Target, the tRNA (cytidine/uridine-2'-O-)-methyltransferase TrmJ from a Spirochaetales bacterium (possibly one domain of it): MEFRFILVEPSVPENVGSVARALKTFGFHSLSIVNSEVHKEEKAQWVAHGSREILQQAMVYATVKEAVEGLDFVVATTARRRTLHHDYHTPRELRRLIGEKEGTIHRVGLLFGREESGLTNEELAVAHCLSTIPLVGAYPSLNLAQAVLVYAYELSPIQVTGSKAGETGTGGGQPGGSLPTYQVLHKRVRRIFERIGLGGENLVGRRLLERLALLSSSDLRLVHSLCTRVEKSLALEEEGRE

Starting design, a 73-residue minibinder: MSKEELVKKLAKKFGFDEDEVRKVVDYLDKKGYLDESNLDREEIIEMAKLIVLFASTGDIEQAFKIYENYFKN

This is the structural model for those sequences.
Amino acid sequence: MEFRFILVEPSVPENVGSVARALKTFGFHSLSIVNSEVHKEEKAQWVAHGSREILQQAMVYATVKEAVEGLDFVVATTARRRTLHHDYHTPRELRRLIGEKEGTIHRVGLLFGREESGLTNEELAVAHCLSTIPLVGAYPSLNLAQAVLVYAYELSPIQVTGSKAGETGTGGGQPGGSLPTYQVLHKRVRRIFERIGLGGENLVGRRLLERLALLSSSDLRLVHSLCTRVEKSLALEEEGRE
Amino acid sequence: MSKEELVKKLAKKFGFDEDEVRKVVDYLDKKGYLDESNLDREEIIEMAKLIVLFASTGDIEQAFKIYENYFKN
Repeated sequence: MEFRFILVEPSVPENVGSVARALKTFGFHSLSIVNSEVHKEEKAQWVAHGSREILQQAMVYATVKEAVEGLDFVVATTARRRTLHHDYHTPRELRRLIGEKEGTIHRVGLLFGREESGLTNEELAVAHCLSTIPLVGAYPSLNLAQAVLVYAYELSPIQVTGSKAGETGTGGGQPGGSLPTYQVLHKRVRRIFERIGLGGENLVGRRLLERLALLSSSDLRLVHSLCTRVEKSLALEEEGRE
Repeated sequence: MSKEELVKKLAKKFGFDEDEVRKVVDYLDKKGYLDESNLDREEIIEMAKLIVLFASTGDIEQAFKIYENYFKN
């Protein structure tokens, strides 16, 4: 598994410098930043210290959509429950879910929102699943760098390391055999739902798309088979008389 | 290995600031958690977690509370 940590509009240079330290501590090097350059400020570079190369090599994007392009699975982190989402996975549960999709996901993105306001609903909608850190009530809230540290700690056992990580980073992974990526399946299911009246704001369609994140690679093969049969049926119906 | 040797080893291995590492090492020594003569890899990783938390909070007591609640194995 190759991971990209994506900070959306970070505003505090010290937080971004601390993020670089957290990533390097657990062997992550891929940092992406959306619509901010605070990582270039002296305070961020100073706080990063021996991890400055992570900031200097950080990829900068104008939008979240651009930052997640080419990723197979996208997770949004949030401190709050949102009205339109029911499944919130802890960092430990997220590690399990990602590990069970081996073969269908190779590049995973984690989105971290703005220090004061988090991610917008539009930004959350880009993600395939949501994750939240369970907090003990009397303790302080976690800042951006501390949240990143939790995920870097939990995900480090399943990341690609060493020479294989370097090779994967330059070429991108290919699934073994004929498995399509999770992103491809998710889009396929969404298109079918739009055709059969479960698209857009339909609660059943939204809930089913959210539940896809629970499925292992072997279960996802069954969904692909179902999609094939439904697509054939829809195509035959459209060809009808004429 | 001396405490100062440990400080320099951790700072070099992880790219940490030596003064921050020293403050954490001194804190752990005062609490009786430090056996600087023989640290295994897992203990070094646990110290690294606490050092990153100290760097982000600026408060070693707060960092240790967060460490105990979220990061301790």

All structures and binding effects described here were computed, not measured in a laboratory.

## Mutant 1

The predicted consequence of p.Val52Trp + p.Leu53Val + p.Gln62Ile was weaker binding than the starting design. The substitutions added bulk and shortened a neighboring side chain in binder helix 3, and removed an amide from helix 4. Neither design could be placed confidently on the target, so contacts offered no explanation.

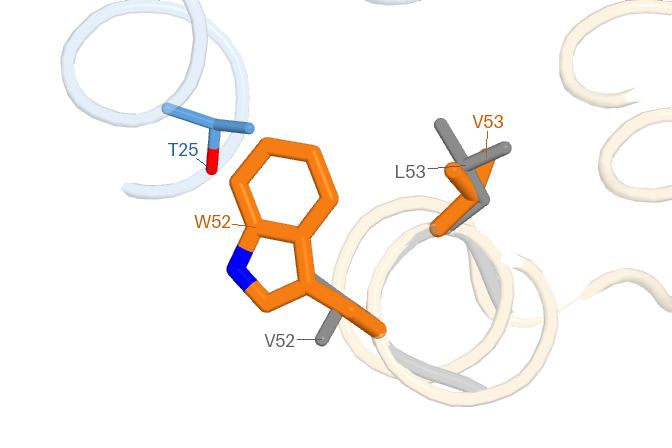
Close-up of p.Val52Trp + p.Leu53Val with target Thr25, the old binder overlaid on the new pose (old side chains gray, new ones orange, target residues blue). Only one of the repeated predictions is pictured each time, with dashes for its possible hydrogen bonds; the text counts only contacts that most of the models share.

## Mutant 2

Once p.Asp17Asn + p.Ala55Leu + p.Asn69Lys + p.Asn73Asp was introduced, the modelled interaction weakened. Charges changed in a binder loop, in helix 4 and at the C-terminus, while helix 3 gained a larger hydrophobic residue. The binding mode stayed uncertain.

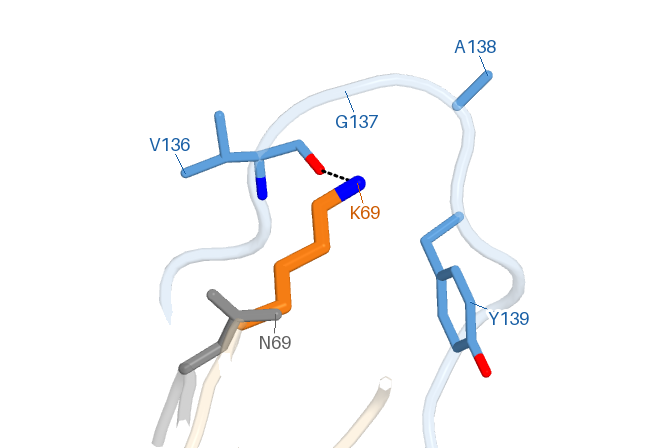
The p.Asn69Lys site with target Val136, Gly137, Ala138 and Tyr139.

## Mutant 3

As a result of p.Phe16Val + p.Ala48Ser + p.Ile66Gln + p.Tyr70Phe, predicted affinity fell. Binder loop position 16 lost its ring, helices 3 and 4 each gained a polar group, and position 70 lost its hydroxyl. Without a reliable pose, the cause remained unknown.

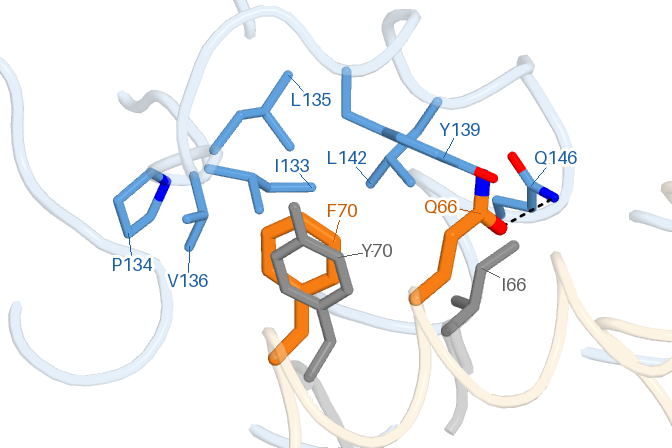
View of p.Tyr70Phe + p.Ile66Gln with target residues including Ile133, Pro134 and Leu142.

## Mutant 4

The combination p.Asp17Glu + p.Glu20Leu + p.Val52Glu + p.Phe71Thr was unfavorable for computed binding. It lengthened a loop acid, removed a charge from binder helix 2, added one to helix 3 and took an aromatic ring from helix 4. Again there were no trustworthy contacts to compare.

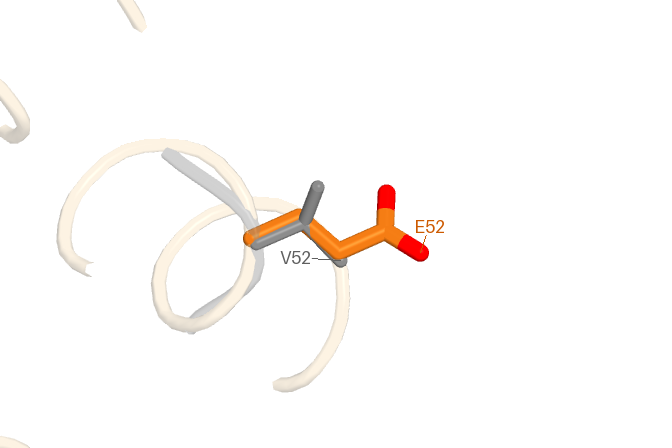
The p.Val52Glu site, old binder overlaid on the new pose, with no target residue near enough to draw.

## Mutant 5

The predicted effect of p.Gly15Lys + p.Glu20Asp + p.Thr57His on binding was detrimental. Two binder loop residues grew and the helix 2 acid shortened. Replacing glycine can restrict a turn, but the unresolved pose left that as speculation. The starting design remained the current lead.

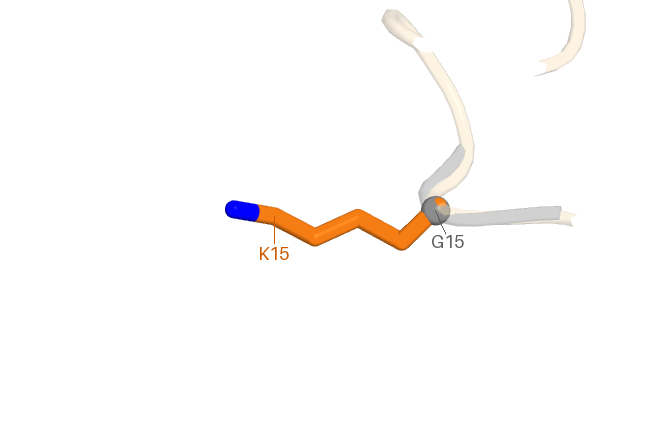
The p.Gly15Lys site, old binder overlaid on the new pose, with no target residue in range.

## Mutant 6

The consequence of p.Phe54Leu + p.Gln62Glu + p.Asn69Leu was stronger predicted binding, and this mutant became the current lead. A credible pose appeared, with binder Leu69 in helix 4 resting against target Val136 and Tyr139. Nearby Glu62 only grazed Tyr139, and Leu54 in helix 3 had no consistent partner.

Leucine plausibly suited that hydrophobic patch better than a polar asparagine, although its contribution could not be separated from the others.

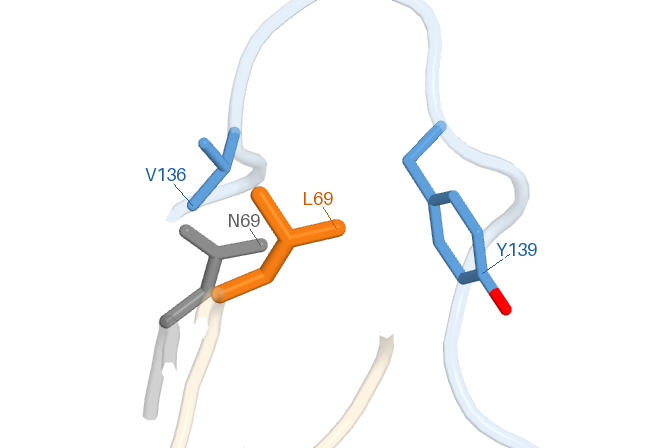
Close-up of p.Asn69Leu with target Val136 and Tyr139.

## Mutant 7

Once p.Leu69Val + p.Phe71Trp was introduced, the predicted interaction weakened sharply. In the current lead, binder Leu69 had met target Val136 and Tyr139, while Phe71 had lain against Leu149 and Val150. The mutant had no dependable pose. Valine has less reach and favors helices less than leucine, and tryptophan may have been too large for the Phe71 site.

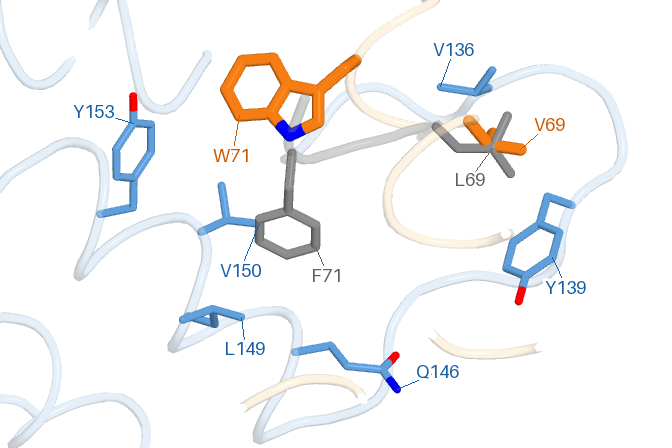
View of p.Phe71Trp + p.Leu69Val overlaid on the earlier pose, with target residues including Val136, Tyr139, Leu149 and Val150.

## Mutant 8

As a result of p.Phe16Leu + p.Glu20Met + p.Leu53Asp, much predicted affinity was lost, along with a clear pose. Binder Phe16 had only brushed target Arg21, Thr25 and His49, but Glu20 had formed a salt bridge with Arg21, and Leu53 had contacted Leu149. Methionine could not keep the ion pair, and aspartate brought charge to a hydrophobic contact. Either could have been costly.

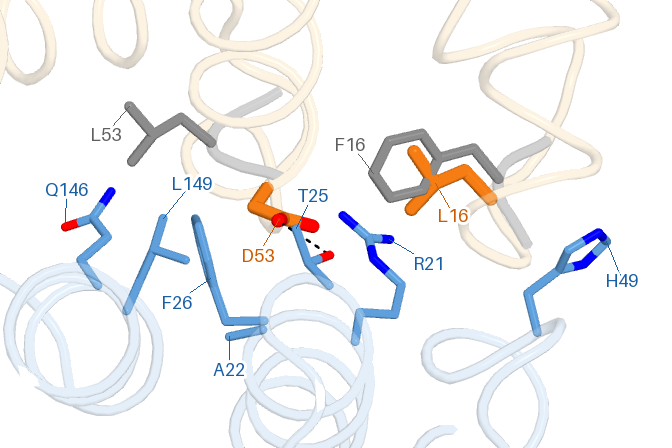
View of p.Leu53Asp + p.Phe16Leu with target residues including Arg21, Thr25, His49 and Leu149.

## Mutant 9

The pair p.Lys65Phe + p.Glu68Gln was highly favorable for modelled binding and gave a new current lead. In binder helix 4, Phe65 leaned on target Tyr139 as the lysine had, while position 68 made no lasting contact before or after.

The pose shifted, however. Binder Lys49 moved from target Tyr153 to Thr25, Leu50 gained Phe26 and Tyr153, and Val52 left Ala22 and Leu149. Seating a leucine against aromatic rings may have helped, but the local contacts did not reveal which substitution drove the shift.

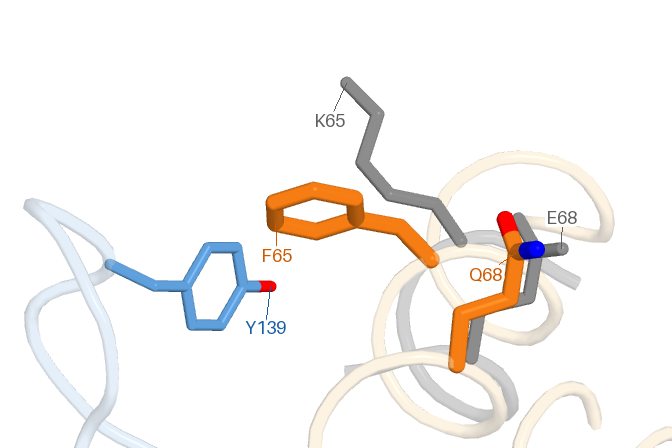
Close-up of p.Lys65Phe + p.Glu68Gln with target Tyr139.

## Mutant 10

The computed effect of p.Lys9Glu + p.Asp40Tyr + p.Leu54Phe + p.Glu62Ser on binding was strongly detrimental. Binder positions 9, in helix 1, and 40, in a loop, had no regular target partners in either design. Ser62 lacked the faint contact of Glu62 with target Gln146.

In the shifted pose, binder Leu54 had met target Gln146 and Leu149, with a backbone hydrogen bond to Gln146. Phe54 kept these and reached Val150, but binder Phe71 lost Leu149 and Val150. The larger ring may have crowded out Phe71, which would also fit the gain in mutant 6, where Phe54 became leucine.

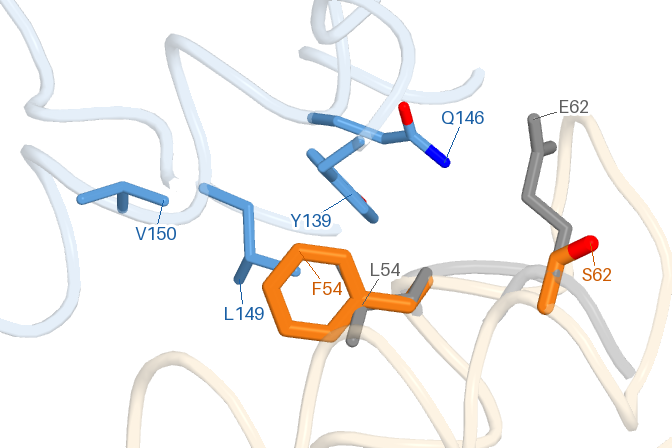
View of p.Leu54Phe + p.Glu62Ser with target Tyr139, Gln146, Leu149 and Val150.

## Mutant 11

The predicted consequence of p.Ser56Leu + p.Tyr70Trp was much weaker binding, with no well-defined pose. Binder Ser56 in helix 3 had hydrogen-bonded to target Ser18. Tyr70 had nestled against Ile133, Pro134, Leu135 and Leu142, hydrogen-bonding to the Pro134 backbone. Both substitutions replaced a hydroxyl-bearing side chain with a larger one, probably disturbing fit and hydrogen bonding together.

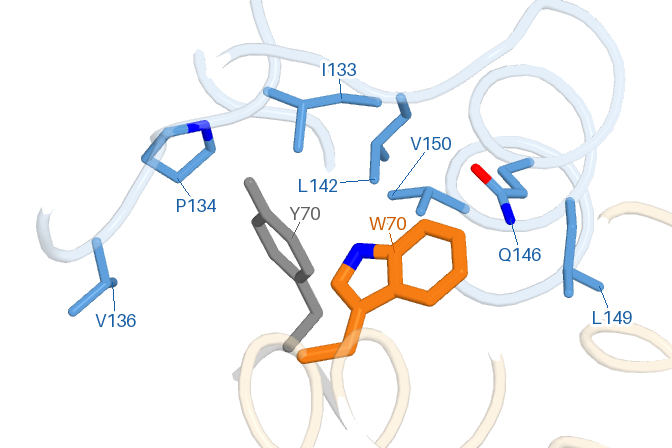
The p.Tyr70Trp site overlaid on the earlier pose, with target residues including Ile133, Pro134 and Leu142.

## Mutant 12

Once p.Phe16Lys + p.Phe65Arg was introduced, the modelled interaction weakened greatly. Arg65 retained the contact with target Tyr139. Binder Phe16 had lightly touched target Arg21, Thr25 and His49, whereas Lys16 pressed its positive charge close to Arg21.

Binder Glu20 lost its salt bridge to Arg21, Gly15 its backbone hydrogen bond to target Gly50, and Phe71 its contact with Leu149. Repulsion at Arg21 was a likely contributor, though it was not tested alone.

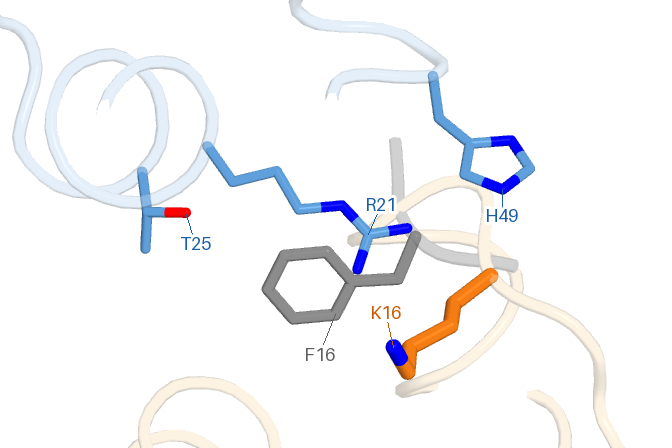
Close-up of p.Phe16Lys with target Arg21, Thr25 and His49.

## Mutant 13

As a result of p.Phe14Pro + p.Leu50Lys + p.Glu62Asp, predicted affinity dropped steeply and the pose became unreliable. Binder Phe14 had contacted target Thr25, Leu50 had sat against Phe26 and Tyr153, and Glu62 had just reached Gln146. Proline may have distorted the end of helix 1, and lysine probably filled the aromatic patch poorly. Shortening the marginal Glu62 seemed a less likely cause.

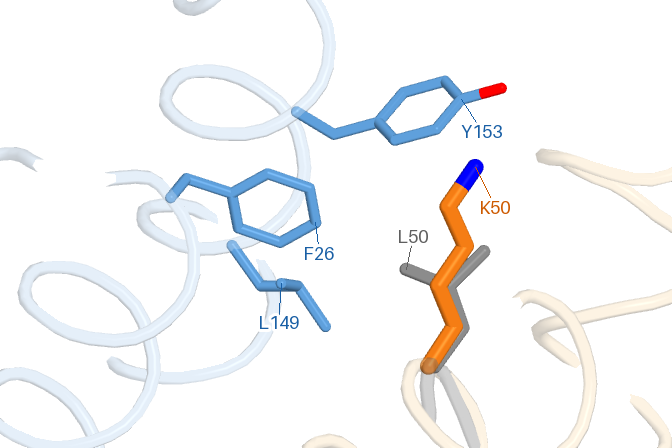
The p.Leu50Lys site overlaid on the earlier pose, with target Phe26, Leu149 and Tyr153.

## Mutant 14

The set p.Phe14His + p.Asp40Tyr + p.Phe65Lys + p.Lys72Asn was favorable for predicted binding and became the current lead. Binder His14 kept a ring against target Thr25, where a more polar side chain could reasonably be tolerated. Loop positions 40 and 72 still had no stable target contact, and the restored Lys65 no longer held Tyr139.

These contacts did not explain the gain. Phe65 was evidently dispensable in this background, and Tyr40 had now appeared in both a loss and a gain.

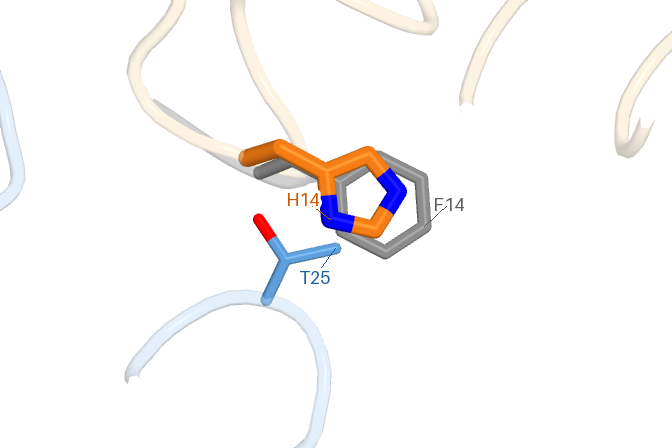
Close-up of p.Phe14His with target Thr25.

## Mutant 15

The predicted effect of p.Ser56His + p.Leu69Met + p.Tyr70Lys on binding was severely detrimental, leaving no convincing pose. Binder Ser56 had hydrogen-bonded to target Ser18, and Leu69 by then only skimmed Leu135. Tyr70 had lain against Ile133, Pro134, Val150 and Glu154, with a hydrogen bond to Glu154.

Lysine might pair with that glutamate but could hardly replace the ring's packing, and histidine was probably too bulky at position 56. As in mutant 11, positions 56 and 70 changed together, so their costs could not be separated.

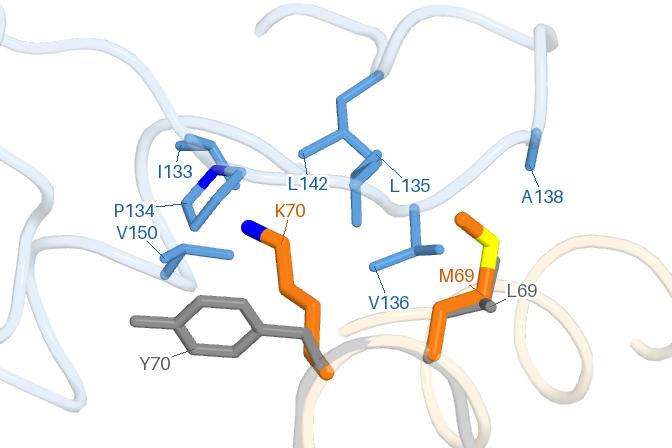
View of p.Tyr70Lys + p.Leu69Met overlaid on the earlier pose, with target residues including Ile133, Pro134, Leu135 and Val150.

## The final design and the target's preferences

Mutant 14 was the best overall, with a confidently modelled interface and far better predicted binding than the start. It carried p.Phe14His + p.Asp40Tyr + p.Phe54Leu + p.Gln62Glu + p.Glu68Gln + p.Asn69Leu + p.Lys72Asn.

Final sequence: MSKEELVKKLAKKHGFDEDEVRKVVDYLDKKGYLDESNLYREEIIEMAKLIVLLASTGDIEEAFKIYQLYFNN

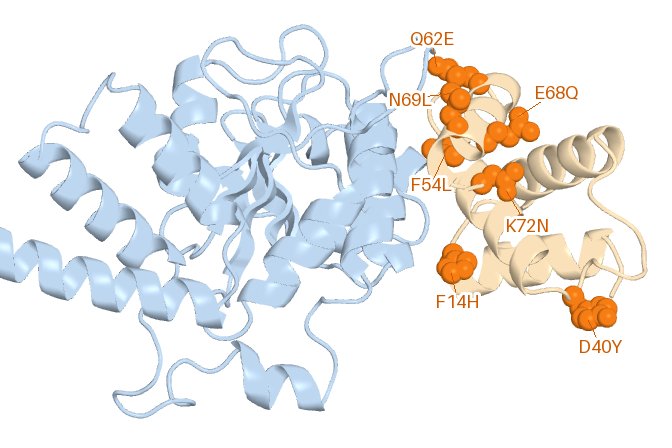
The whole final complex, target pale blue and binder pale orange, with side chains that differ from the start as orange spheres.

Since substitutions always came in groups, preferences at single positions were inferred. The predictions favored a hydrophobic center, with binder Leu50, Leu53, Leu54 and Phe71 covering target Phe26, Leu149, Val150 and Tyr153. Binder Ile66 against Leu142, and Lys49 against Thr25 and Phe26, extended that surface. Position 70 suited tyrosine, whose ring met Ile133, Pro134 and Val150 while it hydrogen-bonded to Glu154.

Around that center, the models favored an acid at binder position 20 for target Arg21, and small hydroxyl side chains at 56 and 57 for Ser18 and Asn143. Gly15 supplied a backbone hydrogen bond to target Gly50, while His14 rested on Thr25 and Asp17 on His49.

The changes to avoid, going by the predictions, were charge at binder positions 50 and 53, a positive residue at 16 beside target Arg21, proline at 14, extra bulk at 54, 56 or 71, and replacement of Tyr70.